Student: The target is the alpha-type protein kinase domain of Dictyostelium discoideum myosin heavy chain kinase B.

Target sequence: DPYTTTAQWTCTATLVKVEPVPFAEGAFRKAYHTLDLSKSGASGRYVSKIGKKPTPRPSYFEDVKMQMIAKKWADKYNSFKPPKKIEFLQSCVLEFVDRTSSDLICGAEPYVEGQYRKYNNNSGFVSNDERNTPQSFSHFTYEHSNHQLLIIDIQGVGDHYTDPQIHTYDGVGFGIGNLGQKGFEKFLDTHKCNAICQYLNLQSI

Starting minibinder: MSGFEALIAKLPEDLVKEILEVLARRNKLPSDSPEAKALRAEAKRLARKSAGKYPVKVFRWDKPQ

Here is the predicted structure of the unmutated complex.
Amino acid sequence: DPYTTTAQWTCTATLVKVEPVPFAEGAFRKAYHTLDLSKSGASGRYVSKIGKKPTPRPSYFEDVKMQMIAKKWADKYNSFKPPKKIEFLQSCVLEFVDRTSSDLICGAEPYVEGQYRKYNNNSGFVSNDERNTPQSFSHFTYEHSNHQLLIIDIQGVGDHYTDPQIHTYDGVGFGIGNLGQKGFEKFLDTHKCNAICQYLNLQSI
Amino acid sequence: MSGFEALIAKLPEDLVKEILEVLARRNKLPSDSPEAKALRAEAKRLARKSAGKYPVKVFRWDKPQ
Repeated sequence: DPYTTTAQWTCTATLVKVEPVPFAEGAFRKAYHTLDLSKSGASGRYVSKIGKKPTPRPSYFEDVKMQMIAKKWADKYNSFKPPKKIEFLQSCVLEFVDRTSSDLICGAEPYVEGQYRKYNNNSGFVSNDERNTPQSFSHFTYEHSNHQLLIIDIQGVGDHYTDPQIHTYDGVGFGIGNLGQKGFEKFLDTHKCNAICQYLNLQSI
Repeated sequence: MSGFEALIAKLPEDLVKEILEVLARRNKLPSDSPEAKALRAEAKRLARKSAGKYPVKVFRWDKPQ
């Protein structure tokens, strides 16, 4: 895929204000409302995801790469004109540099208002929601990569997704959550092709 | 991160604008240039006066325009 060979890191600077009380918390991170002060209104609203424990710096960059790869797969999915288009949020890494102690680093993404939902996960869970899109997207990535890649952990607000996991046939890359072929097996064990899978002419699995 | 949370404070708008102008000038320069480093240092000095507001590096990964 030429995207991964032509994409590059860029670094800019800005000033942010981070709310002191998190609005959400998971097992490994707390989520904080964040304002990019160079922008006004809703376009300046972000979420900073700050780890509860130290995490190696490279992991933050690998997570952004993974999400941007998923975003490109969503663009490809959308080019097949599905009933509903999807978008992965453009994530980034924030590195806080004005400290006398060690610098803080975290992931960040645009804020989307609405109810957050998990549609599937890396262990075969599939939500009871009537939404066909999340499963069809995961299936699409598996088929259109010739069974070499599967994007899972589809979650977010409506059709705006974030925090995906990628499994690869060889199990290489994309962090500890890349379960390789076992990840494929877990998806295949519970996936049921739906009307969108049929609409997109995906091979029945 | 109690120290991080303790830095959040009311915005003095004129200082915020000054910091953003310094960063905008820095963003037009190569990141490793001596001029960019000087502008980052100036932004840090000003930010210490503006509790709760933080200069950050923002890293994005995408295809060039």

Tutor: All structures and outcomes here are computed predictions, not laboratory measurements.

Student: Good or bad for binding: F59Q in the binder?

Tutor: Very bad, by prediction. In the parent, our best design so far, F59 sits on the binder's strand, pairs backbones with target V93 and nestles against target W9, C11, F61 and V93. A polar amide probably suits that greasy patch poorly, but the variant cannot be placed reliably, so its contacts are unknown.

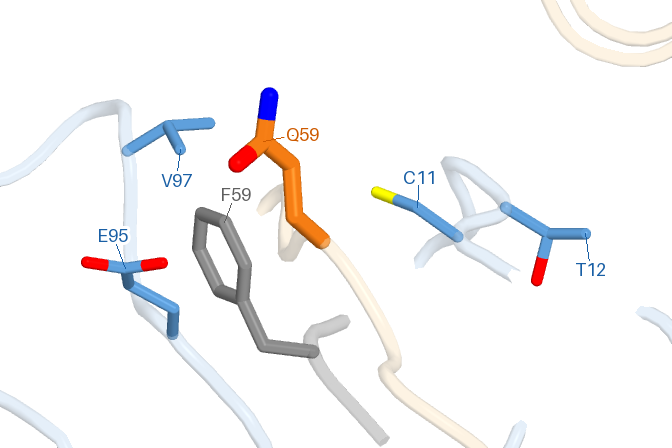
F59Q near target C11, T12, E95 and V97, with the old binder overlaid on the new pose, the old side chain gray, the new orange and target residues blue. These views use one predicted model apiece and draw its polar contacts as dashes; the text follows the consensus of the predictions, so the two can differ.

Student: Suppose F59M were present. Would this become a poorer binder?

Tutor: Yes, a poorer one is expected. Methionine keeps the backbone hydrogen bond and the same four target neighbours, while binder F4 changes some partners. In this pose, a flexible chain may fill the site less well than a ring.

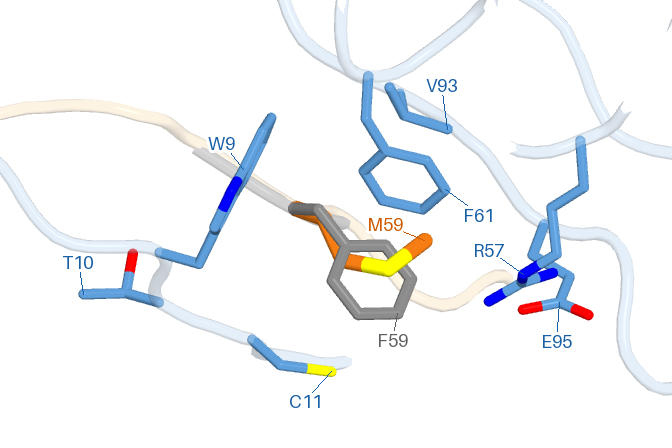
F59M amid target W9, C11, F61 and V93.

Student: Does V56K make the binder stick better?

Tutor: No, predicted binding worsens. Binder V56, on the strand, pairs backbones with target T14 and touches T14, V16, E95 and F96. With lysine the pose shifts: pairing moves to target V16, packing remains only with F96, and binder K57 loses its backbone bond to target E95. The long, charged chain seems to disturb the strand's alignment.

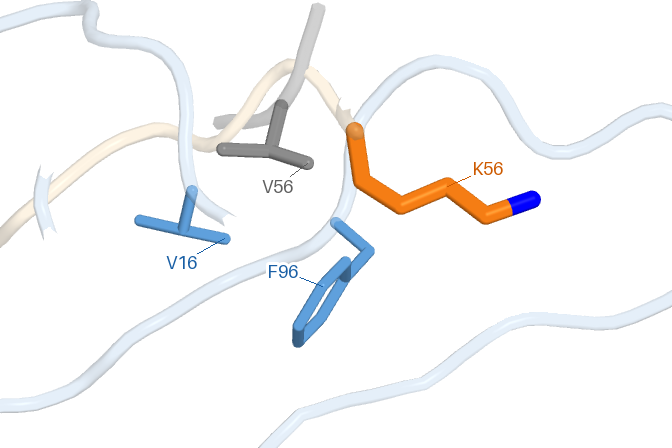
V56K beside target V16 and F96, with the old binder overlaid on the new pose.

Student: Are E5L, K53W and D62I together good or bad?

Tutor: Bad, the predictions say. Binder position 5, in the first helix, loses a glancing contact. On the strand, W53 extends from target L37 to L15, V16, K17 and L35, while I62 in the tail trades a hydrogen bond with target Y3 for packing against Q8, W9 and T10. Binder L20 also leaves target L37 and S38. The losses may outweigh the added packing, but no single substitution can be blamed.

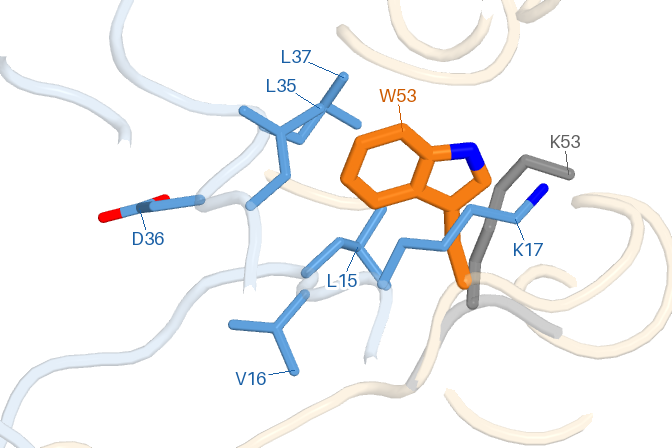
K53W among target L15, V16, K17, L35 and L37.

Student: Suppose we had N27L, P55W and V56N. Would binding suffer?

Tutor: Yes, it is predicted to, and the pose is different. In the binder's second helix, L27 loses asparagine's hydrogen bond to the target A13 backbone. W55 leans on target L15 and L37, which proline at most grazes. N56 hydrogen-bonds to target R99 and pairs with V16 instead of T14. That echoes V56K, so strand misalignment may contribute.

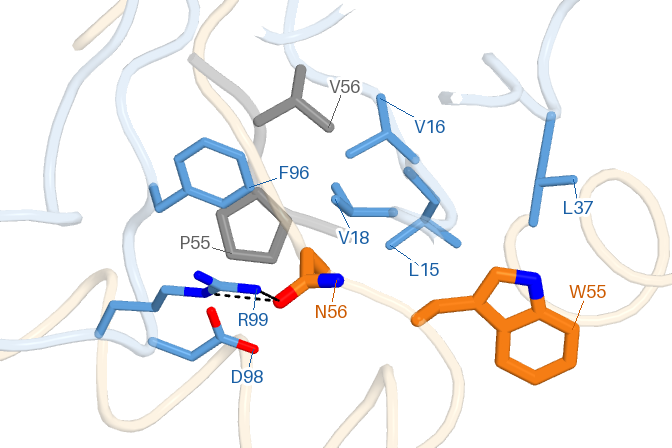
V56N and P55W near target L15, V16, L37, F96 and R99, with the old binder overlaid on the new pose.

Student: Does L23I help it stick?

Tutor: Yes, modelled binding improves slightly, and this variant becomes the parent. Both side chains reach from the second helix to target A13, T14 and L15, and binder N27 stops touching target T12. The contacts don't explain the small gain.

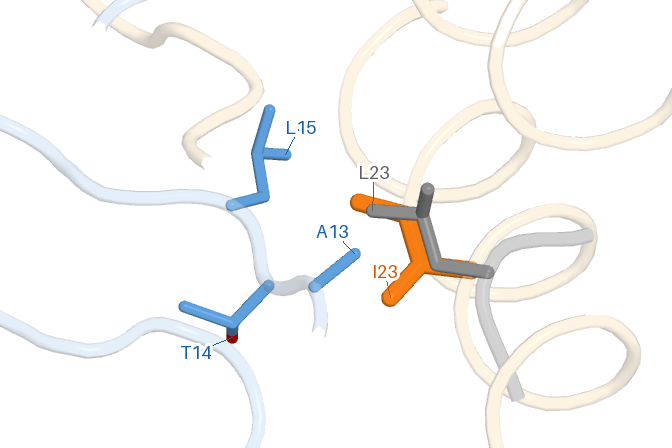
L23I against target A13, T14 and L15.

Student: Good or bad: S31N, P55V and R60N?

Tutor: Good, with a large predicted gain, so all three carry forward. In a binder loop, N31 touches target C11 and hydrogen-bonds to its backbone, where serine has no lasting partner. N60 keeps the strand paired with target T10 while removing a positive charge near target K39. V55 only brushes the target, losing this parent's backbone bond to target V97. The new hydrogen bond and reduced repulsion are plausible causes, though neither is isolated.

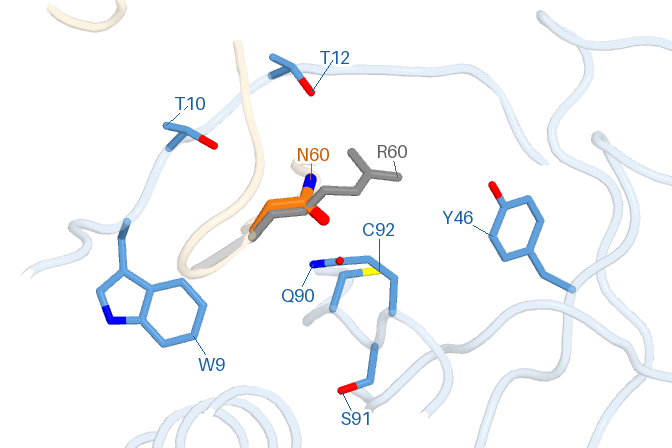
R60N near target W9, T10, T12 and C92.

Student: Suppose F4L, A9Y and F59M were added. Would this be a poorer binder?

Tutor: Yes, far poorer by prediction. F4, in the binder's first helix, rests against target H33, L35, R45 and Y111, whereas leucine merely skims target P20. Y9, in the same helix, finds no stable partner. M59 keeps the ring's neighbours and adds target E95. F59M is unfavorable alone in the starting design, and losing the F4 contacts probably adds to the cost.

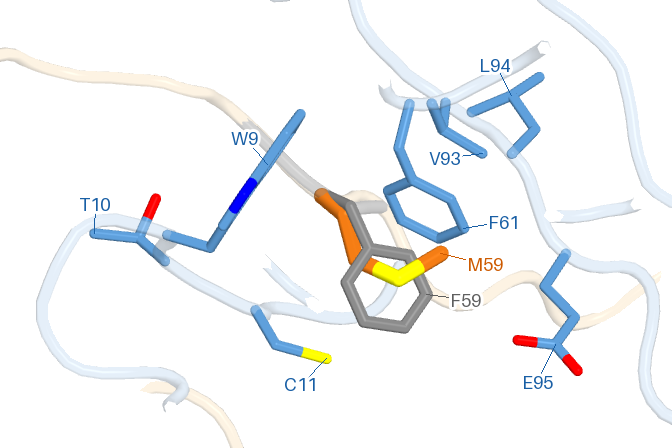
F59M among target W9, C11, F61, V93 and E95.

Student: Do R48K, F59G and N60Q tighten binding?

Tutor: No, computed binding stays roughly where it is, and the parent is kept. K48, in the third helix, loses arginine's salt bridge to target D98. G59 gives up the ring's packing and pairs with target T10 as the pose shifts. Q60 moves from target T10 to W9 and Q90, and binder K44 takes up a bridge to D98. This rearrangement may compensate, so the ring is not indispensable in every setting.

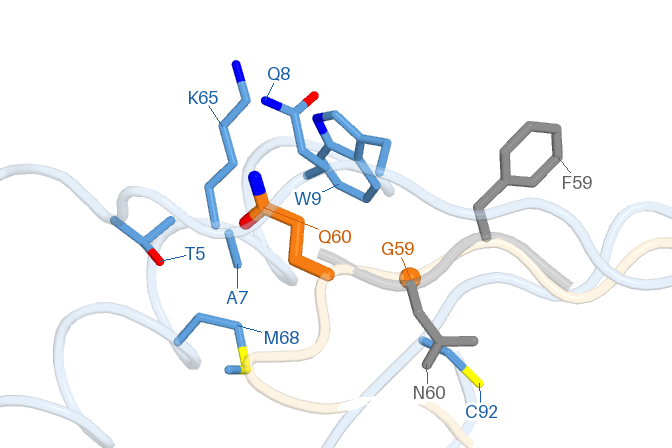
F59G and N60Q near target Q8, W9, K65 and M68, with the old binder and new side chains compared.

Student: Good or bad for binding: N31I, K44L and V56K?

Tutor: Bad, as modelled. Binder I31 still touches target C11, but its side chain cannot hydrogen-bond. L44 gains packing against target V97. K56 forms a salt bridge with target D103, yet leaves T14, V16 and F96 and pairs with E95 instead. The result fits the earlier cost of V56K, though the bond lost at 31 may matter too.

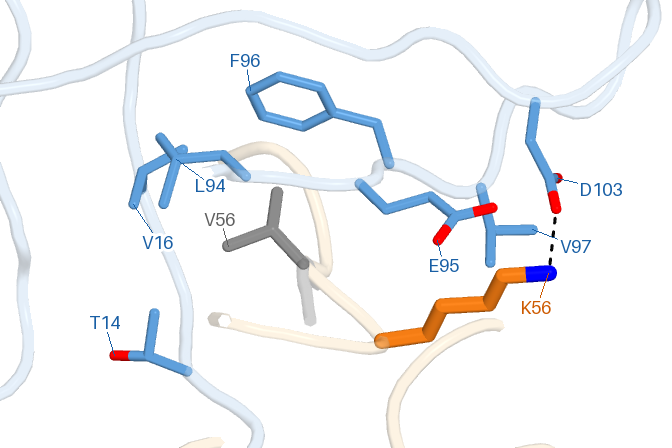
V56K near target T14, V16, E95, V97 and D103.

Student: Suppose F4E and V58Q were present. Would binding weaken?

Tutor: Yes, a large drop is predicted. Binder E4 loses all the packing that phenylalanine has. On the strand, Q58 keeps its pairing with target T12 and its contacts with C92 and L94, but loses T14. Both put polar groups at sites of nonpolar packing, a likely cost that cannot be divided between them.

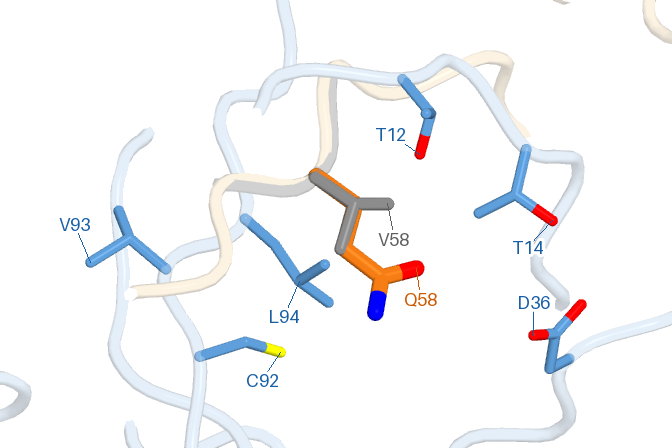
V58Q beside target T12, T14, C92 and L94.

Student: Do K10D, R40L and K44A make it stick better?

Tutor: Yes, predicted binding improves, making this the parent. The three old side chains have little or no lasting target contact. Now D10, in the first helix, forms a salt bridge with target K17, while L40 and A44, in the third, settle against target V97. Charge pairing and nonpolar cover may both help, even though binder R48 loses its bridge to target D98.

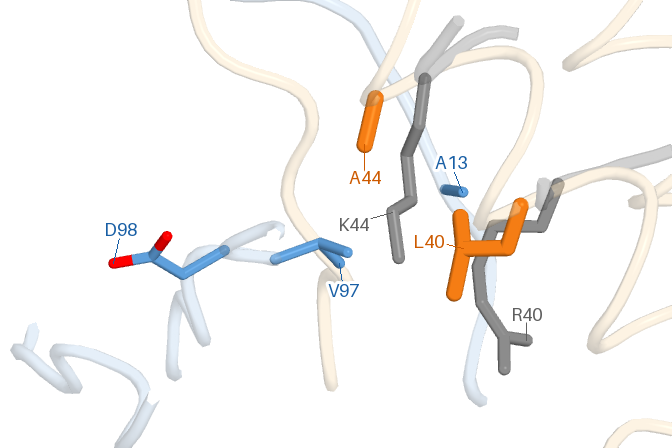
K44A and R40L near target A13, V97 and D98.

Student: Is P12D with K53M good or bad?

Tutor: Good, by prediction, and both are kept. Binder position 12, in a loop, has no regular target partner either way. K53 lies close to target K17, positive beside positive. Methionine removes that repulsion, still touches target K17 and L37, and adds L15. Binder R48 also regains its salt bridge. The contacts point toward K53M, but a contribution from P12D cannot be excluded.

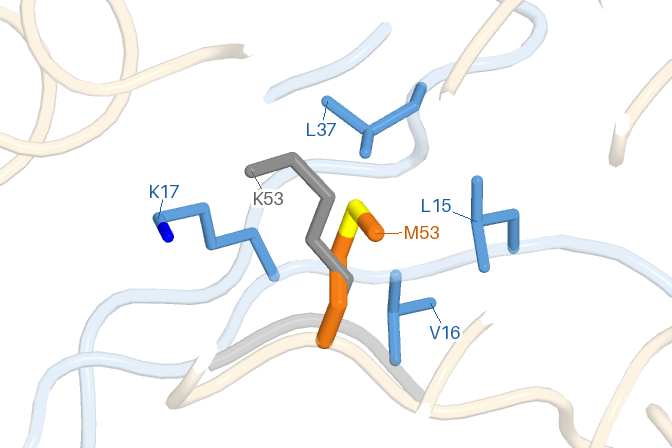
K53M against target L15, V16, K17 and L37.

Student: Suppose N60H were present. Would it be a poorer binder?

Tutor: No, it is expected to be about as good, so the parent stays. Histidine preserves the backbone pairing with target T10 and adds contact with C92, while binder R48 loses its salt bridge. These changes may offset each other.

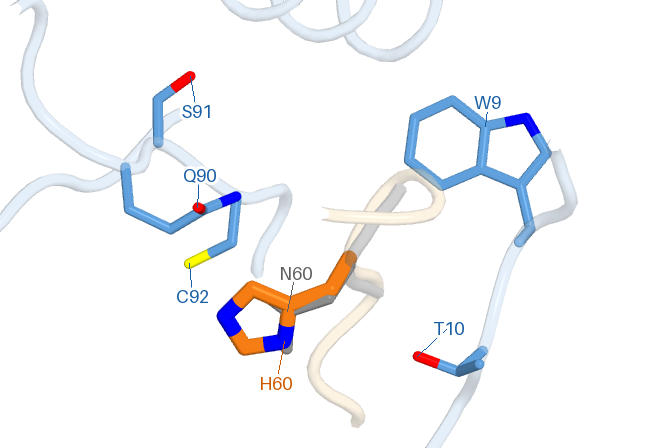
N60H near target W9, T10, Q90 and C92.

Student: Which design is best overall, and what does this target want?

Tutor: The best carries K10D, P12D, L23I, S31N, R40L, K44A, K53M, P55V and R60N. It is predicted to bind far better than the start, with a confidently modelled interface.

Its sequence: MSGFEALIADLDEDLVKEILEVIARRNKLPNDSPEAKALLAEAARLARKSAGMYVVKVFNWDKPQ

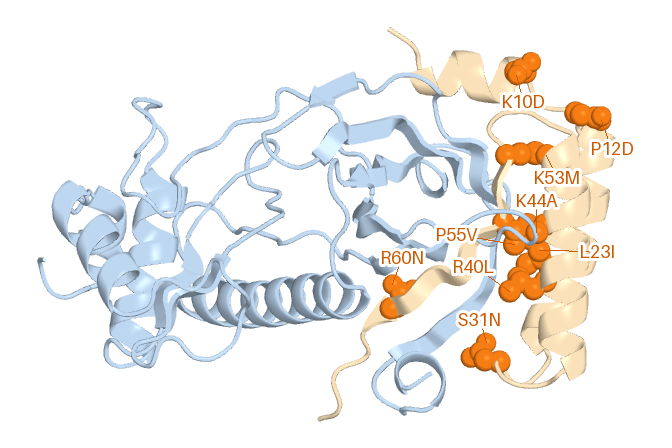
The final complex, with the target pale blue, the binder pale orange and side chains that differ from the start as orange spheres.

Tutor: The predictions favor a binder strand, roughly positions 54 to 61, whose backbone pairs with target T10 to V16 on one side and V93 to V97 on the other. They favor compact valine at binder position 56 and, in this pose, phenylalanine at 59, both supported by single substitutions. Keeping binder F4 against target H33, L35, R45 and Y111, and binder V58 against target C92 and L94, also looks favorable, on evidence from combined substitutions.

Around that core, isoleucine is slightly preferred at binder position 23. The favored combinations offer a hydrogen-bonding asparagine at 31, nonpolar side chains at 40 and 44 over target V97, an acid at 10 and a neutral, nonpolar chain at 53 beside target K17, and asparagine or histidine at 60.

The predictions argue against positive charges near target K17 and K39, and against lysine or asparagine at binder position 56. Nor do they reliably reward added hydrophobic bulk, so check which existing contacts a larger side chain displaces.